# Design review: an antibody Fv against a DUF2203 protein

The target was a DUF2203 domain-containing protein from Chloroflexota, possibly a single domain of the full protein.

Target sequence: MPHYFTRAEAEALLPAISVELGKIQVHYRQAQGLEKDLEEMQVKSMGNGHHLQGKILHVQESLLEHVQALQQAMEELQTLGCELKDPEIGLIDFLSLRNGEEVYLCWHLGEEHIDYWHTLEAGFAGRQPFEDE

Starting Fv: VH: QVQLQQSGPRLVRPSQTLSLTCAISGDLIISPLLRLNWIRQSPSRGLEWLGYTYYRFGGFNDYAVSVKSRITVNPDTSRNQFTLQLNSVTPEDTALYYCARPLSGTGFFYWGQGTLVTVSS VL: QSALTQPASVSGSPGQSITISCTGTSSEIGEDSRLSWYQQHPDKAPKVLLYYPDDHSSGVSSRFSGSKSGNTASLTISGLQAEDQADYHCSSRALGDIVVFGGGTKLTVL

Predicted structure:
């Protein structure tokens, strides 16, 4: 039987989730930049490989550090029981019940409170505000 | 230089499980937060997104509602691969199946070559 | 589940401009959605042409441009060329969640 969050339970987790999402956003953006650097260096190394090999190794080491940090933050996030839907904006869904039906409580980094829900089908784009808001 | 190479059967009988593999090459290191997707194409439905998994976090998935009860997408980072399993197939699952992944927040920039799967008795 | 609506076909002559529409609900095409356009030649995988929000024009060719107004996205191809004859697909991704494709549009260059 899955765990169903209340708004209050999910709200209580936001500080811990925000710490991990902050790490995820930073390391994700750094990793993306380094992946682009490696792709560019890989093309150039075909003609001047010796000079670029030292740079490639340095970038690979840096990328690995960011990948390891991402993995650690994702593991911490997973223990909190929420679902990461978009690492770029820090979008989180919490499985919940509304009138006996499964829904997601929907929140992303930067929102003060969990003010939205959506059906499993609708996703973020179809999220609805809670009426008591 | 990133390449997605697909493999799997071309013919599957109704009620069986369709299994496809997508192998990733040409990357030195792949971000674990990139979504690894399966998309299929048929004349009657066009392109249809089926679902994704993260490269290193196989517990973080999402699937199209139409197939959610029958589908699993899993990473295999030890082999730089990810897989699609679709259970209880019917002839309506006949399609050209693609794996796909984005680059740096773009749309689906990398696509596999496609695997035409026929579901027929 | 829901599909974006595209015309089944469009045609144009070399040198002309054509526009392909992609219409959805406000949740599919709204301000927060990530839109993409793909070109697909016969027997080939789709190729991304345009994506949103970070690229107002693709790195492919400046002849391809995109716009969005209300619940309709548009792909415009200017200076139509024979190699533009292909299928064109729109796609929407609500931030991090559901991906939806249009039904596809066959472009014929006459």
């Amino acid at each position: 039987m899955p765990h169903y969050f209340t708004r209050a339970e999910a709200e209580a987790l936001l500080p811990a989730i925000s710490v991990e999402l902050g790490k995820i956003q930073v390391h994700y953006r750094q990793a993306q930049g380094l992946e682009k650097d490696l792709e560019e260096m890989q093309v150039k190394s075909m003609g001047n490989g010796h000079h670029l090999q030292g740079k490639i190794l340095h970038v690979q080491e840096s990328l690995l550090e960011h990948v390891q940090a991402l993995q650690q933050a994702m593991e911490e996030l997973q223990t909190l029981g929420c679902e990461l839907k978009d690492p770029e904006i820090g979008l989180i869904d919490f499985l919940s019940l509304r009138n006996g039906e499964e829904v997601y409580l929907c929140w992303h980094l930067g929102e003060e409170h969990i003010d939205y829900w959506h059906t499993l089908e609708a996703g973020f784009a179809g999220r609805q505000p809670f009426e008591d808001e | 230089q990133v390449q997605l190479q697909q493999s799997g059967p071309r013919l599957v009988r109704p009620s069986q499980t369709l299994s496809l593999t997508c192998a990733i090459s040409g990357d030195l290191i792949i971000s674990p937060l990139l979504r690894l997707n399966w998309i299929r194409q048929s004349p009657s439905r066009g392109l249809e997104w089926l679902g994704y998994t993260y490269y290193r976090f196989g517990g973080f998935n999402d699937y199209a509602v139409s197939v959610k009860s029958r589908i699993t997408v899993n990473p295999d980072t030890s082999r730089n691969q990810f897989t699609l399993q679709l259970n209880s197939v019917t002839p309506e699952d006949t399609a050209l199946y693609y794996c796909a992944r984005p680059l740096s927040g773009t749309g689906f920039f990398y696509w596999g070559q496609g695997t035409l799967v026929t579901v027929s008795s | 589940q829901s599909a974006l609506t595209q015309p089944a076909s469009v045609s144009g002559s070399p040198g002309q401009s054509i526009t392909i529409s992609c219409t959805g609900t406000s949740s599919e095409i709204g301000e927060d959605s990530r839109l993409s356009w793909y070109q697909q030649h016969p027997d080939k995988a789709p190729k991304v042409l345009l994506y949103y929000p970070d690229d107002h024009s693709s790195g492919v060719s400046s002849r391809f441009s995109g716009s969005k107004s209300g619940n309709t996205a548009s792909l415009t191809i200017s200076g139509l060329q024979a190699e533009d004859q292909a299928d064109y697909h729109c796609s929407s991704r609500a931030l991090g969640d559901i991906v939806v494709f249009g039904g596809g549009t066959k472009l014929t260059v006459l």

The site joined a helical face to neighboring strands and loops. The helices presented Tyr28, Leu63, Val67, Leu70 and Met74 alongside acidic Glu35 and Glu39, while the strands and loops supplied Leu84, Asp86, Glu88, Ile89 and Phe124.

Binder residues carry H: or L: for the heavy or light chain, and target residues have no prefix. Numbering is sequential along each chain. All structures and outcomes here were computed, and none came from an assay.

## CDR-H1 and the helical face

Variant 1 made H:p.Ile29Leu in CDR-H1, where the isoleucine rested against Leu63. Predicted affinity was lower than for the starting design, which remained the running best. The variant could not be placed reliably on the target. Since the two side chains are similar in size and hydrophobicity, shape may have mattered.

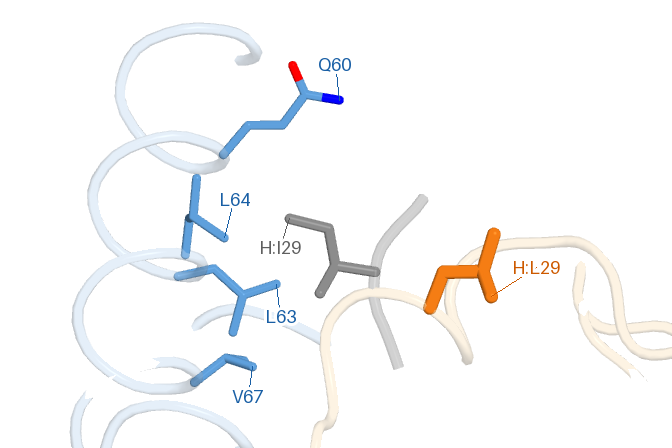
H:p.Ile29Leu overlaid on the earlier pose, with the old side chain gray, the new one orange, and target Gln60, Leu63, Leu64 and Val67 blue. These views use one predicted model apiece and draw its polar contacts as dashes; only those that persist from model to model count as bonds in the text.

Variant 2, H:p.Ile29Asp, replaced the same Leu63 partner with an acid. Computed binding went down sharply. Again no dependable pose emerged, but a carboxylate would probably be costly to desolvate beside a leucine.

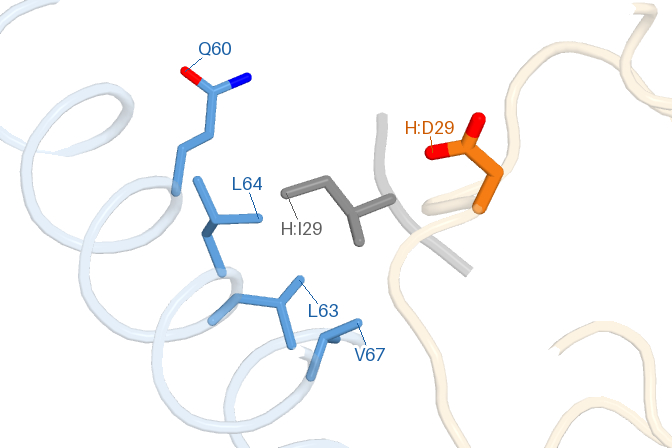
H:p.Ile29Asp overlaid on the earlier pose, with target Gln60, Leu63, Leu64 and Val67.

Variant 3 combined H:p.Asp27Lys + H:p.Phe57Leu + H:p.Leu103Val + L:p.Leu95Val. H:Asp27 had no regular partner, H:Phe57 lay against Gln71 and Met74, H:Leu103 grazed Glu39, and L:Leu95 covered Ile89 and Phe124. Predicted affinity was about level, and the set was not kept.

In a shifted pose, H:Leu57 added Leu70, L:Val95 retained only Phe124, and H:Lys27 and H:Val103 made no lasting contact. H:Ile29 and H:Pro32 gained partners while H:Leu33 lost Tyr28 and Leu70, so gains and losses may have cancelled.

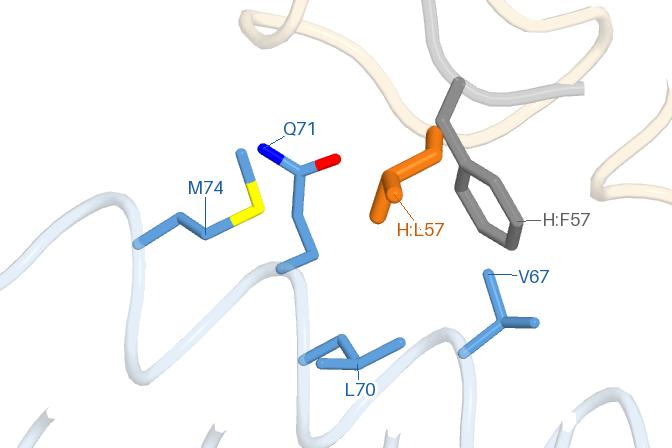
H:p.Phe57Leu with target Val67, Leu70, Gln71 and Met74, the old binder overlaid on the new pose.

Variant 4 introduced H:p.Gly26Asp at a CDR-H1 glycine that only brushed Gln42. Predicted affinity fell, and the glycine stayed. No trustworthy pose was available to explain the loss, though the loop may have needed glycine's backbone freedom.

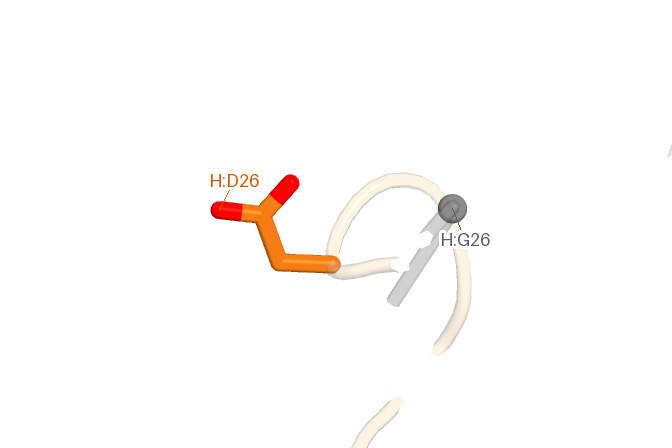
H:p.Gly26Asp overlaid on the earlier pose, with no target residue near enough to draw.

## Heavy-chain contacts around Met74

Variant 5 carried H:p.Phe60Arg in CDR-H2, where the ring contacted Met74, Gln78 and Leu84. Computed binding hardly moved, leaving the running best unchanged. The arginine lay against target Tyr104 instead. New contacts elsewhere, including H:Pro32 with Met74, perhaps offset those lost at Val67, Leu70 and Gln71.

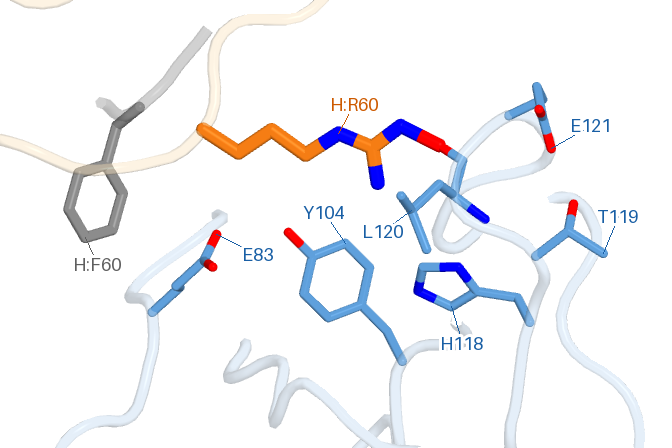
H:p.Phe60Arg with target Glu83, Tyr104, His118, Thr119, Leu120 and Glu121, the old binder overlaid on the new pose.

Variant 6, H:p.Leu33Lys, changed a CDR-H1 leucine nestled among Tyr28, Leu70 and Met74. Predicted affinity was far lower, and the leucine was retained. The model gave no reliable pose. Burying a charge in this largely nonpolar patch was the likely penalty.

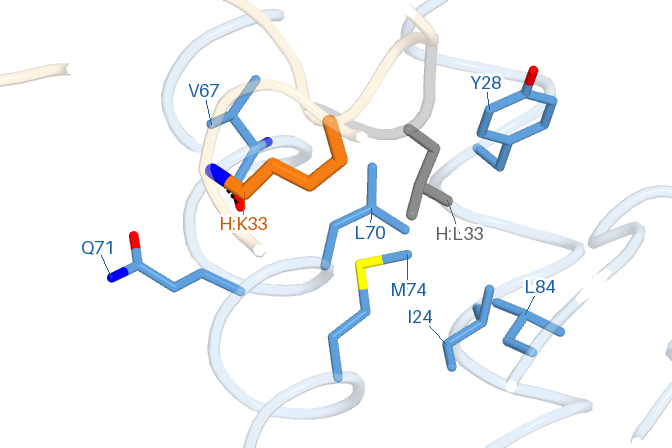
H:p.Leu33Lys with target residues including Tyr28, Val67, Leu70 and Met74.

Variant 7 brought together H:p.Ile29Asn + H:p.Ser31Asn + H:p.Phe57Leu + H:p.Ser104Tyr. H:Ile29 had touched Leu63, and H:Phe57 had touched Gln71 and Met74. H:Ser31 skimmed Glu35 and Leu70, as H:Ser104 did Gln32 and Lys36. Computed binding held roughly steady, so the starting design stood.

H:Asn29 hydrogen-bonded to the Gln60 backbone and met Leu63 and Leu64, while H:Asn31 made only glancing contacts. H:Leu57 lay on Met74 and Gln78, and H:Tyr104 on Gln32. These contacts and a new salt bridge from H:Arg101 to Glu35 may have balanced H:Phe60 losing Met74 and Leu84.

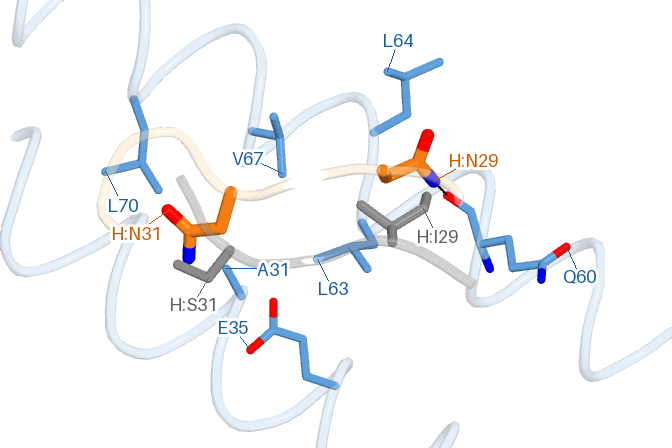
H:p.Ile29Asn + H:p.Ser31Asn with target residues including Glu35, Gln60, Leu63, Leu64 and Leu70.

## The light chain, CDR-H3 and the acidic patches

Variant 8 placed L:p.Leu95Pro in CDR-L3, at the contact with Ile89 and Phe124. Predicted affinity rose, making this the running best. Proline kept both partners, but the pose moved: H:Leu28 reached Glu35, H:Ile30 reached Gln60, and H:Leu33 traded Leu70 for Gln32. Proline restricts the backbone and may have held the loop in a useful shape.

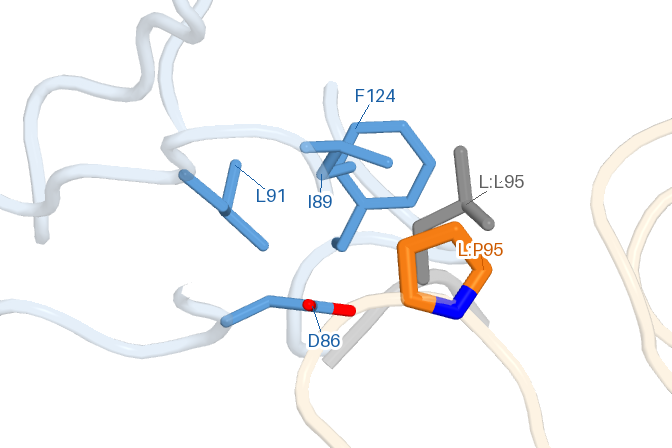
L:p.Leu95Pro with target Asp86, Ile89, Leu91 and Phe124.

Variant 9 added H:p.Leu103Lys + H:p.Tyr110Asn in CDR-H3. In the running best, H:Leu103 leaned on Glu35 and Glu39, and H:Tyr110 hydrogen-bonded to Glu39. Predicted affinity was essentially unchanged, and neither substitution was kept. H:Lys103 formed a salt bridge with Glu39, but H:Asn110 found no stable partner and H:Ser104 lost its hydrogen bond to Glu35, plausibly an even exchange.

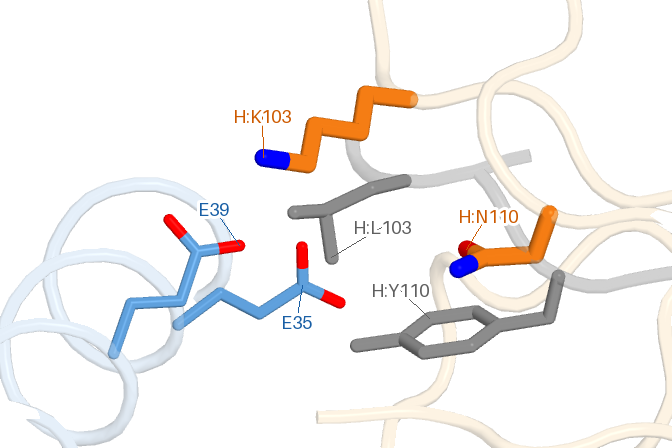
H:p.Leu103Lys + H:p.Tyr110Asn with target Glu35 and Glu39.

Variant 10 paired H:p.Leu103Lys + L:p.Gly96Lys, replacing the leucine beside Glu35 and Glu39 and a glycine whose backbone hydrogen-bonded to Asp86. Computed binding went down steeply, and the pair was dropped. The pose was too uncertain to assign contacts. Because H:Lys103 had been tolerated in variant 9, suspicion fell on L:Lys96, which may have crowded or distorted the loop despite a charge complementary to Asp86.

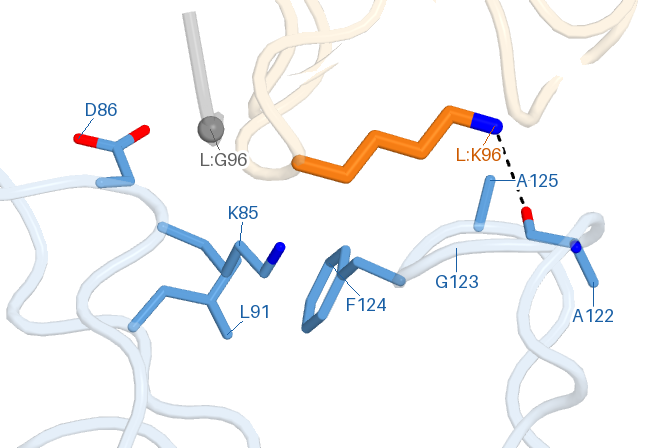
L:p.Gly96Lys with target residues including Lys85, Asp86, Leu91 and Phe124.

Variant 11 comprised H:p.Gly59Glu + L:p.Asp97Leu. H:Gly59 had no persistent contact, and L:Asp97 sat near the likewise negative Asp86. Predicted affinity was higher, and both substitutions entered the running best. L:Leu97 rested against Asp86, H:Glu59 stayed unengaged, and H:Ser104 lost its hydrogen bond to Glu35. Relief of charge repulsion was a plausible cause, although neither substitution was tested alone.

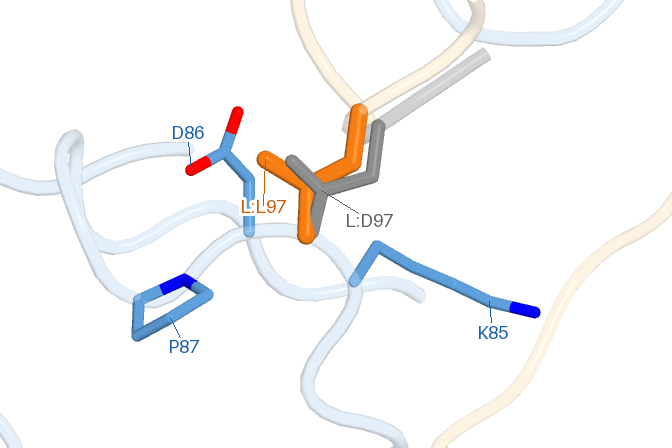
L:p.Asp97Leu with target Lys85, Asp86 and Pro87.

Variant 12 made L:p.Asp54Trp at a CDR-L2 position with no settled target contact. Computed binding stayed about the same, and the aspartate remained. Tryptophan found no partner either, suggesting that this position lay outside the interface.

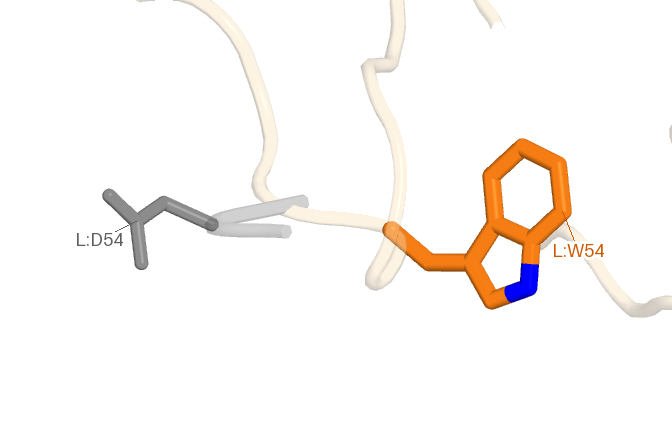
L:p.Asp54Trp with the old binder overlaid on the new pose and no target residue near enough to draw.

## The heavy-chain loops along the helices

Variant 13 carried H:p.Asp27Val + H:p.Phe57Leu + H:p.Arg101Lys + L:p.Ser27Gly. H:Asp27 grazed Ile56 and Gln60, and H:Phe57 spanned Val67, Leu70, Gln71 and Met74. H:Arg101 formed a salt bridge with Glu35, and L:Ser27 brushed Ala125. Predicted affinity showed little change, so the running best stood.

H:Val27 met Leu38, Gln42 and Ile56 and made a backbone hydrogen bond to Gln60. H:Leu57 kept all its predecessor's partners but Val67, which H:Arg56 picked up. H:Lys101 scarcely reached Glu35 and L:Gly27 disengaged, so the lost salt bridge may have offset the added packing.

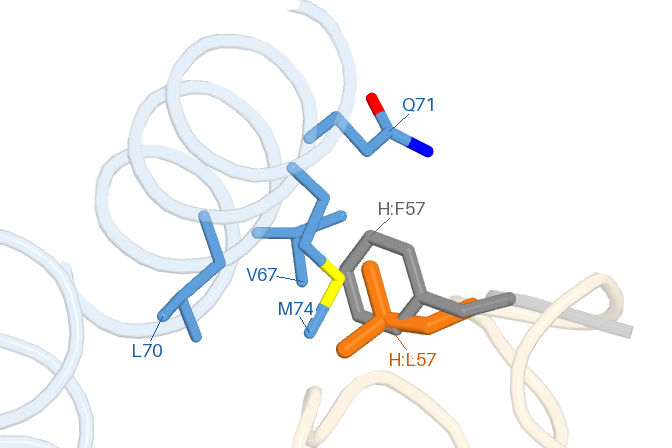
H:p.Phe57Leu with target Val67, Leu70, Gln71 and Met74.

Variant 14 combined H:p.Ile29Tyr + H:p.Phe57Leu + H:p.Phe60Leu + H:p.Thr106Asp. In the running best, H:Ile29 and H:Thr106 lacked consistent contacts. H:Phe57 covered Val67, Leu70, Gln71 and Met74, and H:Phe60 touched Met74 and Leu84. Computed binding went up, and the whole set was carried forward.

The pose shifted, with H:Tyr29 lying across Leu38, Gln60 and Leu63. H:Leu57 held Leu70, Gln71 and Met74, H:Leu60 met Leu84 and Pro87, and H:Asp106 remained free. H:Arg56 gained a backbone hydrogen bond to Gln71. Tyrosine's reach may have helped, but no substitution was isolated.

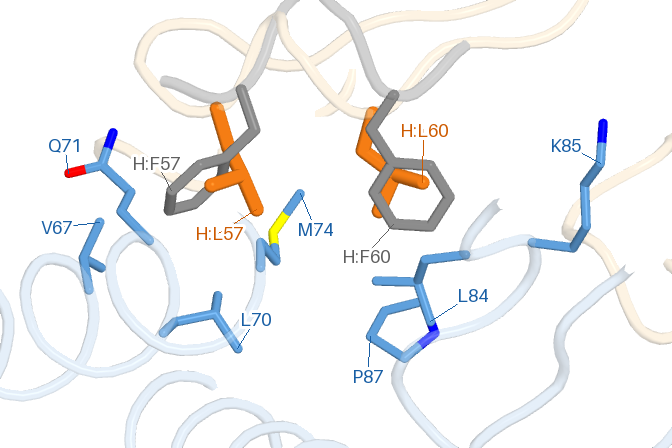
H:p.Phe57Leu + H:p.Phe60Leu with target residues including Leu70, Gln71, Met74, Leu84 and Pro87.

Variant 15 introduced H:p.Tyr29Asn + H:p.Leu33Trp + H:p.Ser104Asp + L:p.Gly96Lys. H:Tyr29 had contacted Leu38, Gln60 and Leu63, and H:Leu33 had contacted Tyr28, Ala31 and Val67. H:Ser104 lay against Lys36, and the L:Gly96 backbone bonded to Asp86. Predicted affinity fell a long way, and the set was discarded.

In an altered pose, H:Asn29 made only a backbone hydrogen bond to Gln60, while H:Trp33 spread onto Glu35, Leu63 and Leu70 as well. H:Asp104 made a backbone hydrogen bond to Glu39 but brought its charge near Glu39 and Glu40. L:Lys96 lost the bond to Asp86, and its presence echoed variant 10, though repulsion, tryptophan's bulk or lost tyrosine packing could also have contributed.

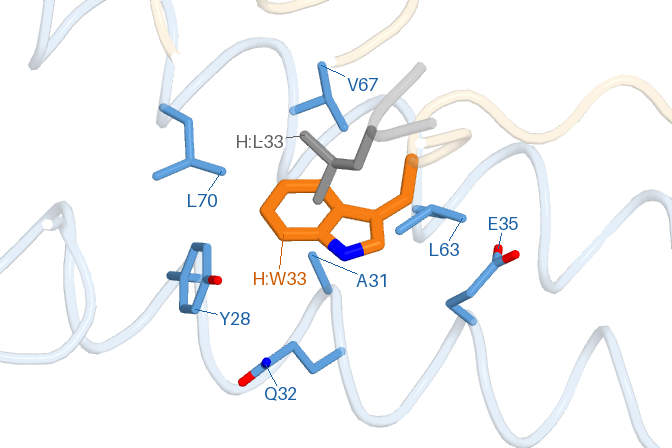
H:p.Leu33Trp with target residues including Tyr28, Ala31, Glu35, Leu63, Val67 and Leu70.

## The interface as a whole

The best design was variant 14, with a confidently modelled interface and far higher predicted affinity than the start. It carried H:p.Ile29Tyr + H:p.Phe57Leu + H:p.Gly59Glu + H:p.Phe60Leu + H:p.Thr106Asp + L:p.Leu95Pro + L:p.Asp97Leu.

Final Fv: VH: QVQLQQSGPRLVRPSQTLSLTCAISGDLYISPLLRLNWIRQSPSRGLEWLGYTYYRLGELNDYAVSVKSRITVNPDTSRNQFTLQLNSVTPEDTALYYCARPLSGDGFFYWGQGTLVTVSS VL: QSALTQPASVSGSPGQSITISCTGTSSEIGEDSRLSWYQQHPDKAPKVLLYYPDDHSSGVSSRFSGSKSGNTASLTISGLQAEDQADYHCSSRAPGLIVVFGGGTKLTVL

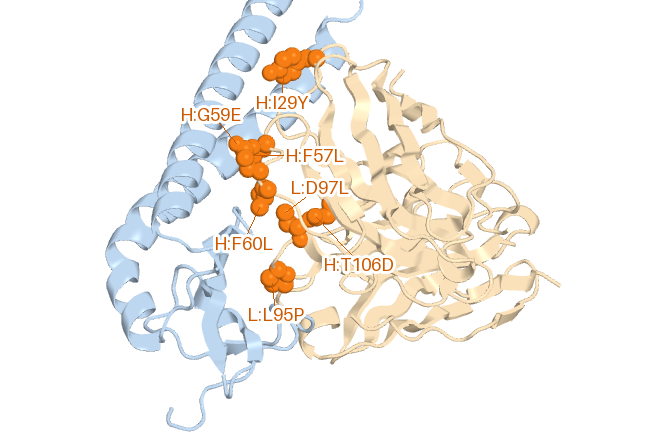
The final complex, with the target pale blue, the binder pale orange and side chains that differ from the start as orange spheres.

On the helical face, the predictions favored uncharged packing residues: H:Tyr29 at Leu38 and Leu63, H:Pro32 and H:Leu33 around Val67, and leucine or phenylalanine at H:57 against Met74. Nearby, H:Leu60 covered Leu84 and Pro87, though that position had tolerated arginine.

Over the strands and loops, they favored L:Pro95 against Ile89 and Phe124, L:Gly96 with its backbone bond to Asp86, and probably an uncharged residue at L:97. L:Arg34 and L:Arg93 formed salt bridges with Glu88 but were never varied.

The predictions argued against aspartate at H:26, aspartate or leucine at H:29, and lysine at H:33. On the weaker evidence of combined substitutions, they also disfavored lysine at L:96 and acidic side chains facing Asp86, Glu39 or Glu40.